# Reading the interface of a minibinder against a bacterial UPF0102 protein

The binder covered a largely hydrophobic stretch of β-sheet on the bacterial UPF0102 protein SAMN04515665_12145. Around this surface lay an exposed strand edge, a glycine-rich loop and a loop bearing arginines.

Target sequence: MPPTTELGARGERIAVAYLTDAGLRVLDRNWRCREGELDLVARDGDALVFCEVKTRRGTGYGHPVEAVTPAKRRRIRVLAQRWLAAHDDHAPVVRFDVVGVLVRPERPAVVTHLRGAFS

Starting binder, 71 residues: MPRYQEFTRAELEEFERRTLAELRRRGASQEVLERFAEDFAFIFAILAMFAEPGATVTIDVDAFLDELDAQ

All structures and outcomes here were computed rather than measured, with each edit's effect inferred from how a model rated the predicted interface. Every mutant was made from the best design so far and compared with it.

## The helices over the sheet

F64→I changed a residue in the binder's third helix whose ring rested on target V110. The result was a predicted gain, and the edit was carried forward. Isoleucine still met V110, while binder D66 formed salt bridges with target R104 and R107 and some packing elsewhere was lost. The smaller side chain may have let the helix settle differently.

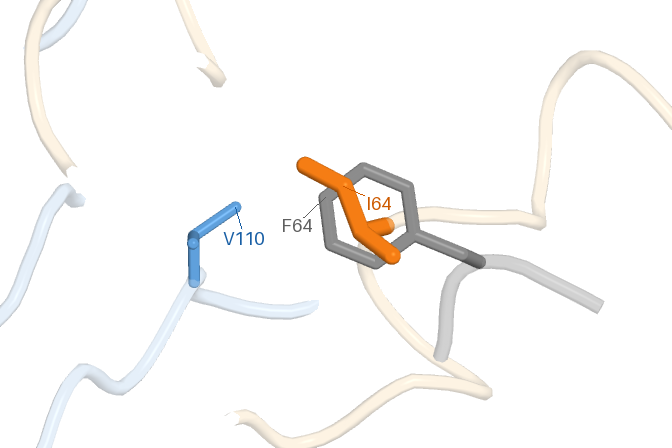
F64→I beside target V110, with the old side chain gray, the new one orange and the target's residues blue. Here and below, any dashes link polar atoms that lie close in one sampled model; the text follows the consensus of the predictions, so the two can differ.

In the second helix, F42→M replaced a ring nestled among target R56, V65, G100, V101 and L102. This mutant was a poorer predicted binder. Methionine reached only R56 and L102, suggesting that a narrow, flexible chain could not cover the patch as a flat ring did.

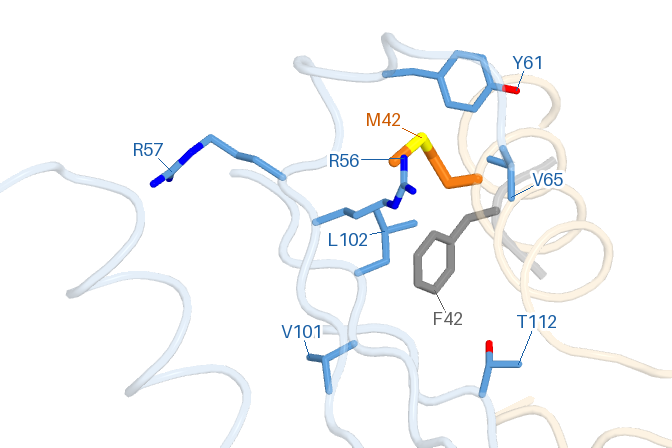
F42→M with target residues including R56, V65, V101 and L102.

## Along the strand edge

T56→Y altered a binder loop residue that grazed target H113, L114 and R115. The prediction was essentially unchanged. Tyrosine made the same marginal contacts, so its ring apparently found little surface to bury.

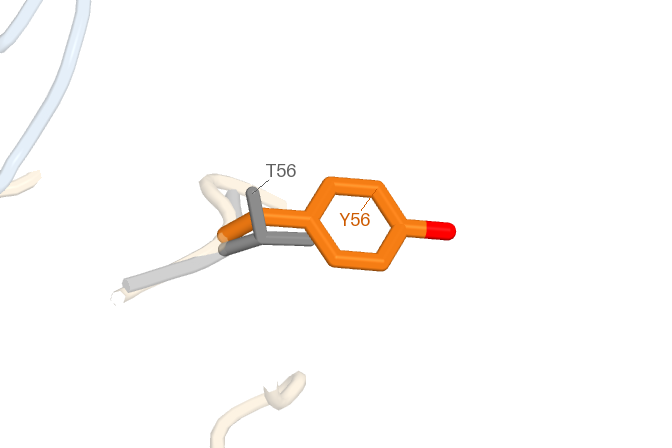
T56→Y, with no target residue near enough to be drawn.

Binder I59, in the second strand, lay in light contact with target V111 and T112. I59→M was expected to hurt. Methionine brushed those residues and target V110 too, so the contacts did not explain the loss. One possibility is that the strand benefited from a β-branched residue, which favors an extended backbone.

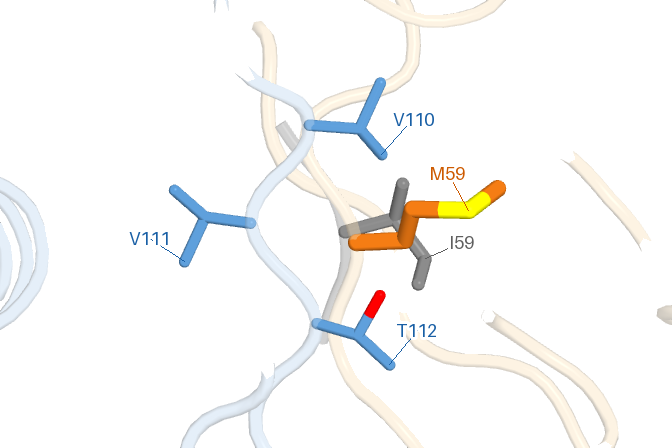
I59→M next to target V110, V111 and T112.

I59→V shortened the same isoleucine beside target V111 and T112. It came out about level with the best design so far. Valine kept both light contacts, consistent with branching mattering more than reach.

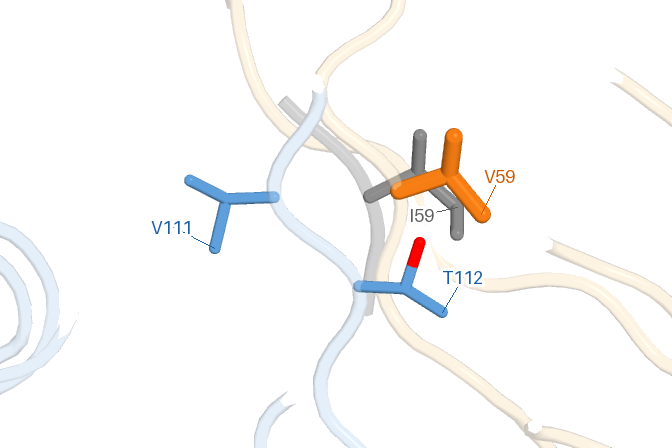
I59→V alongside target V111 and T112.

## The arginine loop, the sheet and its rim

D66→P removed the third-helix carboxylate that paired with target R104 and R107. The mutant came out behind in the prediction. Proline had no consistent contact with the target. Lost charge pairing may have contributed, but proline also lacks a backbone amide hydrogen and could have disturbed the helix.

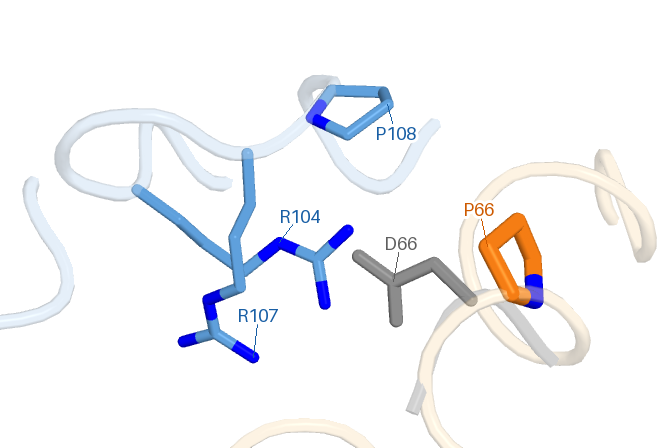
D66→P near target R104, R107 and P108.

F42→L put a branched aliphatic chain in place of the ring spanning target R56, V65 and G100 through L102. A large predicted loss followed. Leucine retained only L102; binder I43 also left target V110, and binder D66 lost its salt bridges. Together with the methionine result, this suggested that the site needed the ring's breadth as well as its hydrophobicity.

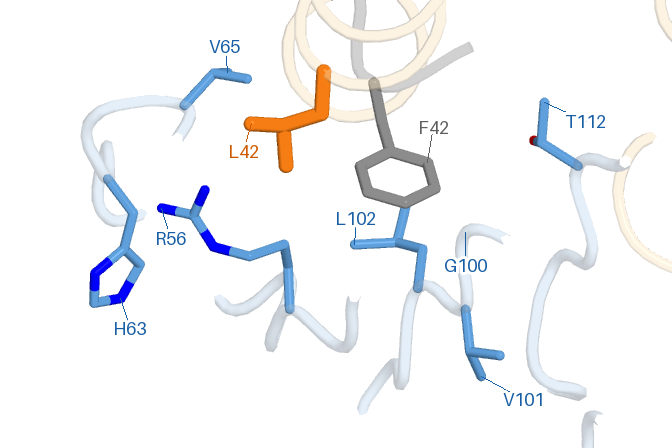
F42→L amid target residues including R56, V65, G100 and L102.

E38→K reversed the charge of a second-helix residue lying against target G60. It was expected neither to help nor to hurt. Lysine only skimmed G60, and the glycine-rich loop seemed to have little preference for either charge here.

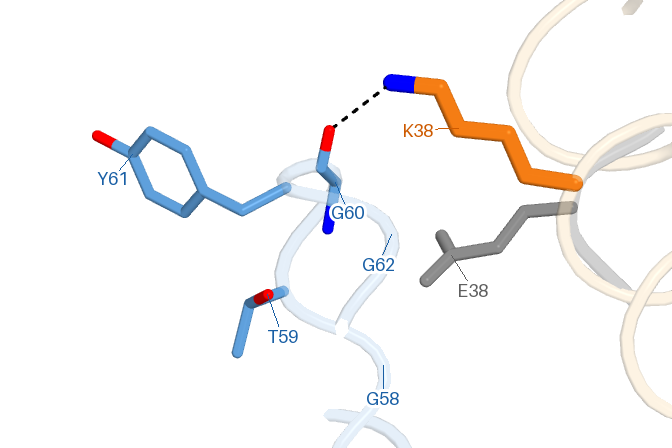
E38→K by the target loop from G58 to G62.

Further along that helix, A45→F enlarged a side chain touching target V65. Predicted binding stayed about the same. The new ring met V65 while binder F42 lost contact with it, so the edit may have mostly redistributed the packing.

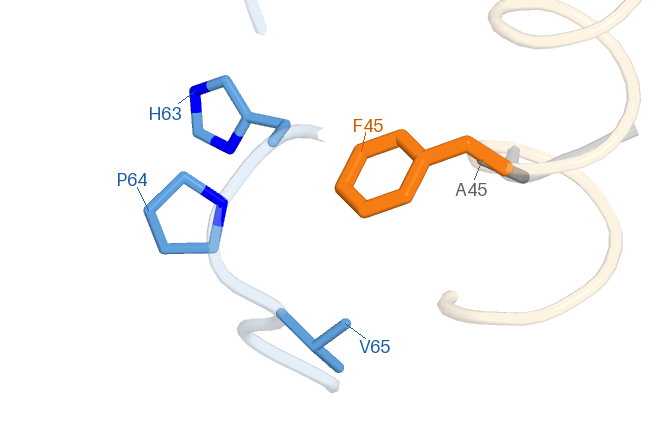
A45→F facing target H63, P64 and V65.

D60→T changed a second-strand residue whose backbone was hydrogen-bonded to that of target V111. The prediction hardly moved. Threonine preserved the bond and added side-chain packing and hydrogen bonding to V111, while binder D66 lost its salt bridges. These changes may have offset each other, or each counted for little.

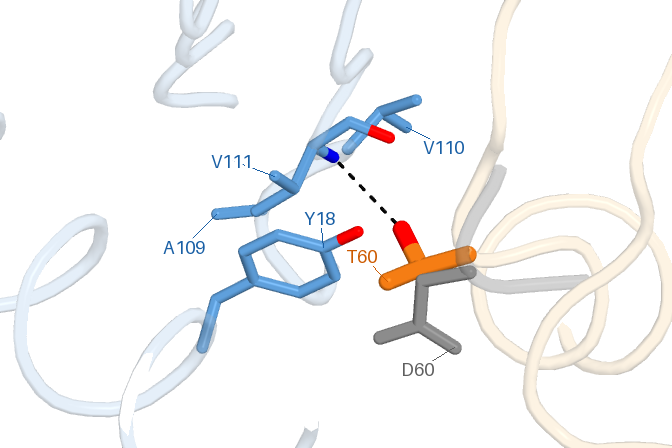
D60→T with target Y18, A109, V110 and V111.

Binder D39, in the second helix, leaned on target L102 and formed salt bridges with target R104 and R107. The D39→E mutant was expected to be a weaker binder. Glutamate kept those partners, but contacts shifted elsewhere: binder I43 and V57 parted from target V110 and L114, respectively, although other contacts appeared. Accommodating the extra methylene may have nudged the binder out of position.

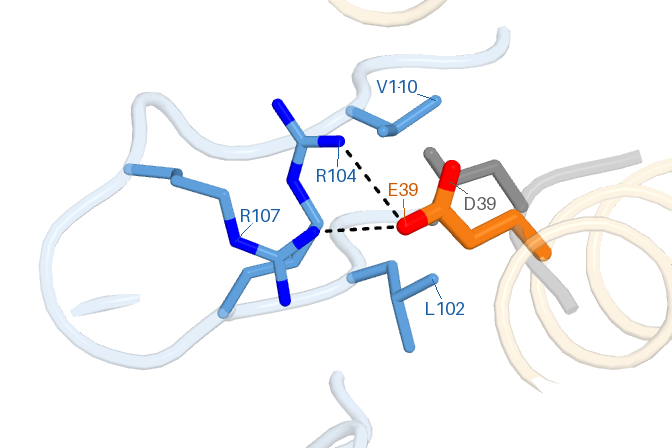
D39→E among target L102, R104, R107 and V110.

A63→W added bulk to a third-helix residue whose backbone was hydrogen-bonded to target R104. There was no clear predicted change. Tryptophan lay against target R104 and V110, but the hydrogen bond went, as did binder I64's contact with V110 and binder D66's salt bridges. The indole probably traded one set of interactions for another.

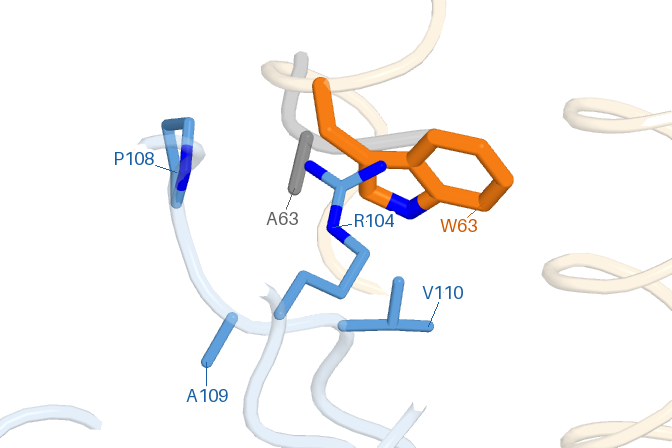
A63→W close to target R104, P108, A109 and V110.

## The target's C-terminal segment and the periphery

F50→A removed a ring, in the loop after the binder's second helix, that sat against target A67 and V68. The mutant came out ahead in the prediction and became the best design so far. Alanine touched target L114 instead, and neighboring binder A51 gained a backbone hydrogen bond with target A117 and contact with target F118. Shedding bulk likely let the loop lie closer to the target's C-terminal segment.

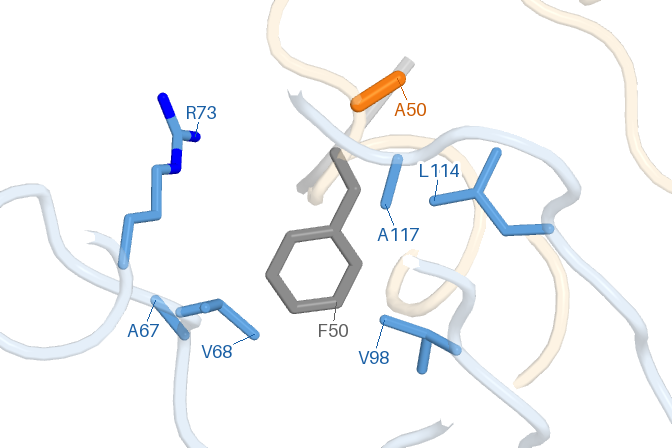
F50→A with target residues including A67, V68, L114 and A117.

M1→A trimmed the binder's first residue, which had no lasting target contact. Predicted binding was much as before. Alanine found no partner either, as might be expected of a loose terminus.

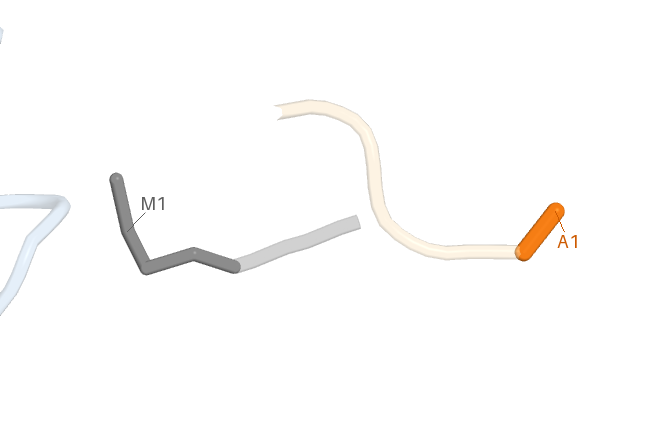
M1→A, with the old binder laid onto the new pose and no target residue near enough to be drawn.

Binder E38 now only brushed target G58, G60, Y61 and G62. E38→H proved neutral in the prediction. Histidine made no persistent contact, which, like the lysine result, suggested that this position contributed little.

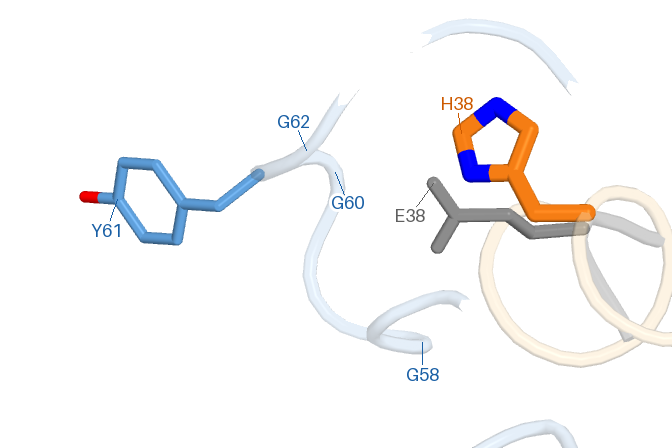
E38→H beside target G58, G60, Y61 and G62.

A50→N placed a polar amide where alanine touched target L114. The two designs were comparable predicted binders. Asparagine contacted target L114 and A117 and hydrogen-bonded to the backbone of target G116, while binder A51 lost its links to target A117 and F118. Those particular links thus seemed replaceable, and the earlier gain more likely reflected a side chain compact enough to fit along this segment.

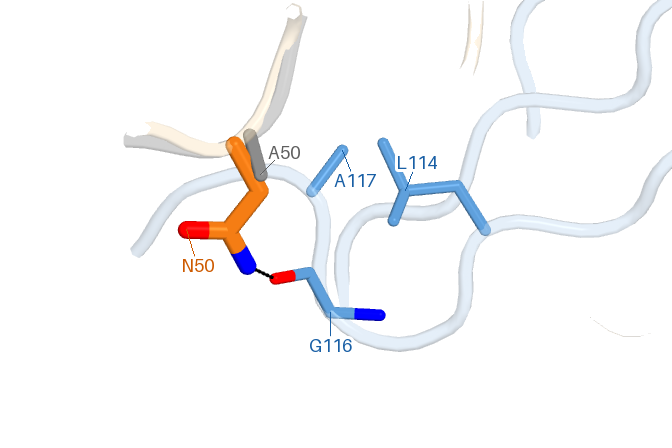
A50→N next to target L114, G116 and A117.

V57→I lengthened a second-strand side chain resting on target T112, H113 and L114. Neither design led clearly in the prediction. Isoleucine kept only T112, so a β-branched hydrophobic residue may have sufficed without the full spread of contacts.

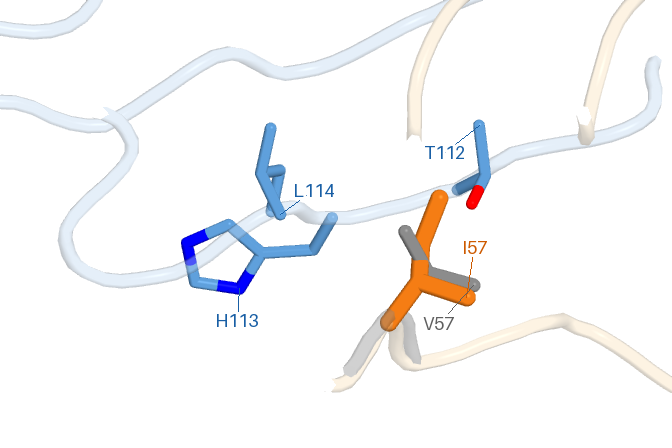
V57→I along target T112, H113 and L114.

R35→Q removed a positive charge in the second helix that stood close to target R107. Expected binding remained similar. Glutamine made only glancing contact with R107. Any repulsion had probably been mild, since flexible arginines can turn toward solvent.

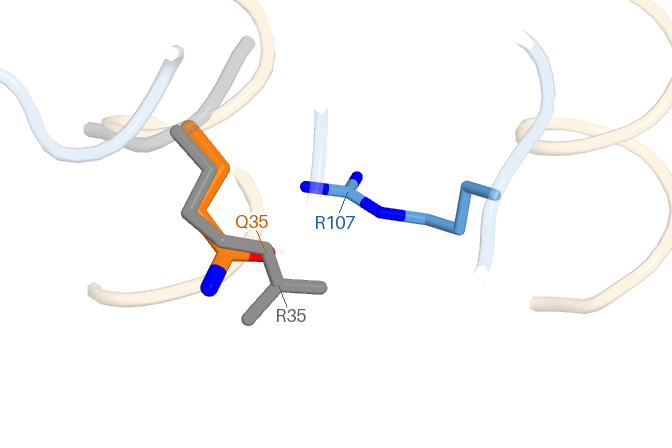
R35→Q near target R107.

A55→K extended a binder loop residue at the fringe of target L114. The prediction again showed no real difference. Lysine hydrogen-bonded to the backbone of target G116, but competition from water and the cost of ordering a long chain may have cancelled the benefit.

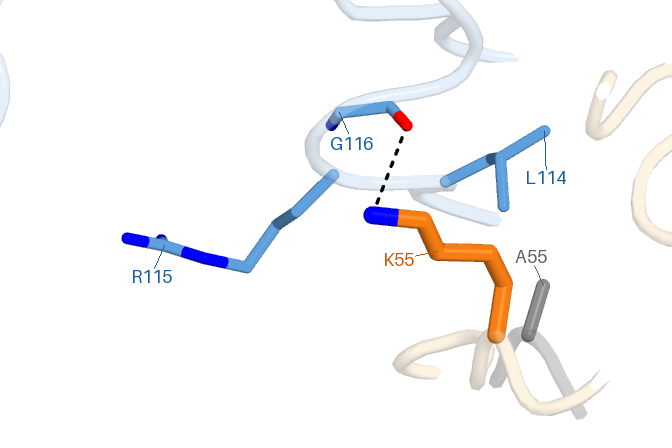
A55→K by target L114, R115 and G116.

## The interface as a whole

The best design overall carried F50→A + F64→I and was a far better predicted binder than the start.

Final sequence: MPRYQEFTRAELEEFERRTLAELRRRGASQEVLERFAEDFAFIFAILAMAAEPGATVTIDVDAILDELDAQ

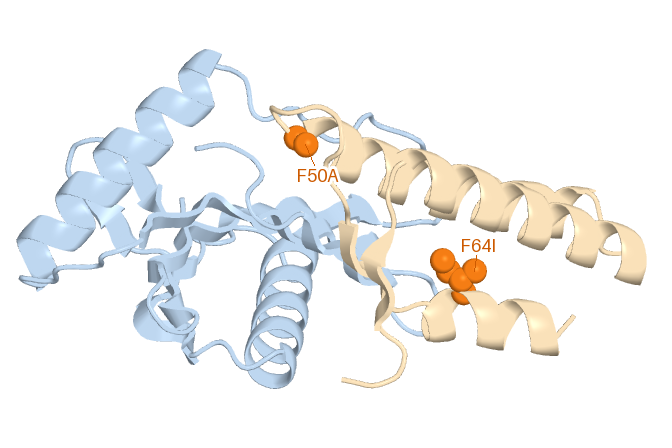
The final complex, with the target pale blue, the binder pale orange and the side chains changed by F50→A + F64→I as orange spheres.

The predictions favored a hydrophobic helix face laid across the target's sheet. Its clearest requirement was the broad ring of binder F42, over target R56, V65 and G100 through L102; methionine fell short, and leucine far more so. Binder I43, I46 and M49 extended this face, though they were never varied.

Along the strand edge, binder T58 and D60 paired through their backbones with target H113 and V111. The predictions accepted valine or isoleucine at binder positions 57 and 59, but disfavored methionine at 59. Acidic binder residues faced target R104 and R107, with the shorter aspartate preferred at binder position 39. The salt bridges of binder D66 could disappear without a net predicted loss, yet proline there was disfavored.

At binder positions 50 and 64, the predictions favored less bulk than phenylalanine: alanine or asparagine at 50, and isoleucine at 64. Larger side chains at binder positions 45, 55, 56 and 63, or altered charges at 35 and 38, offered no predicted advantage.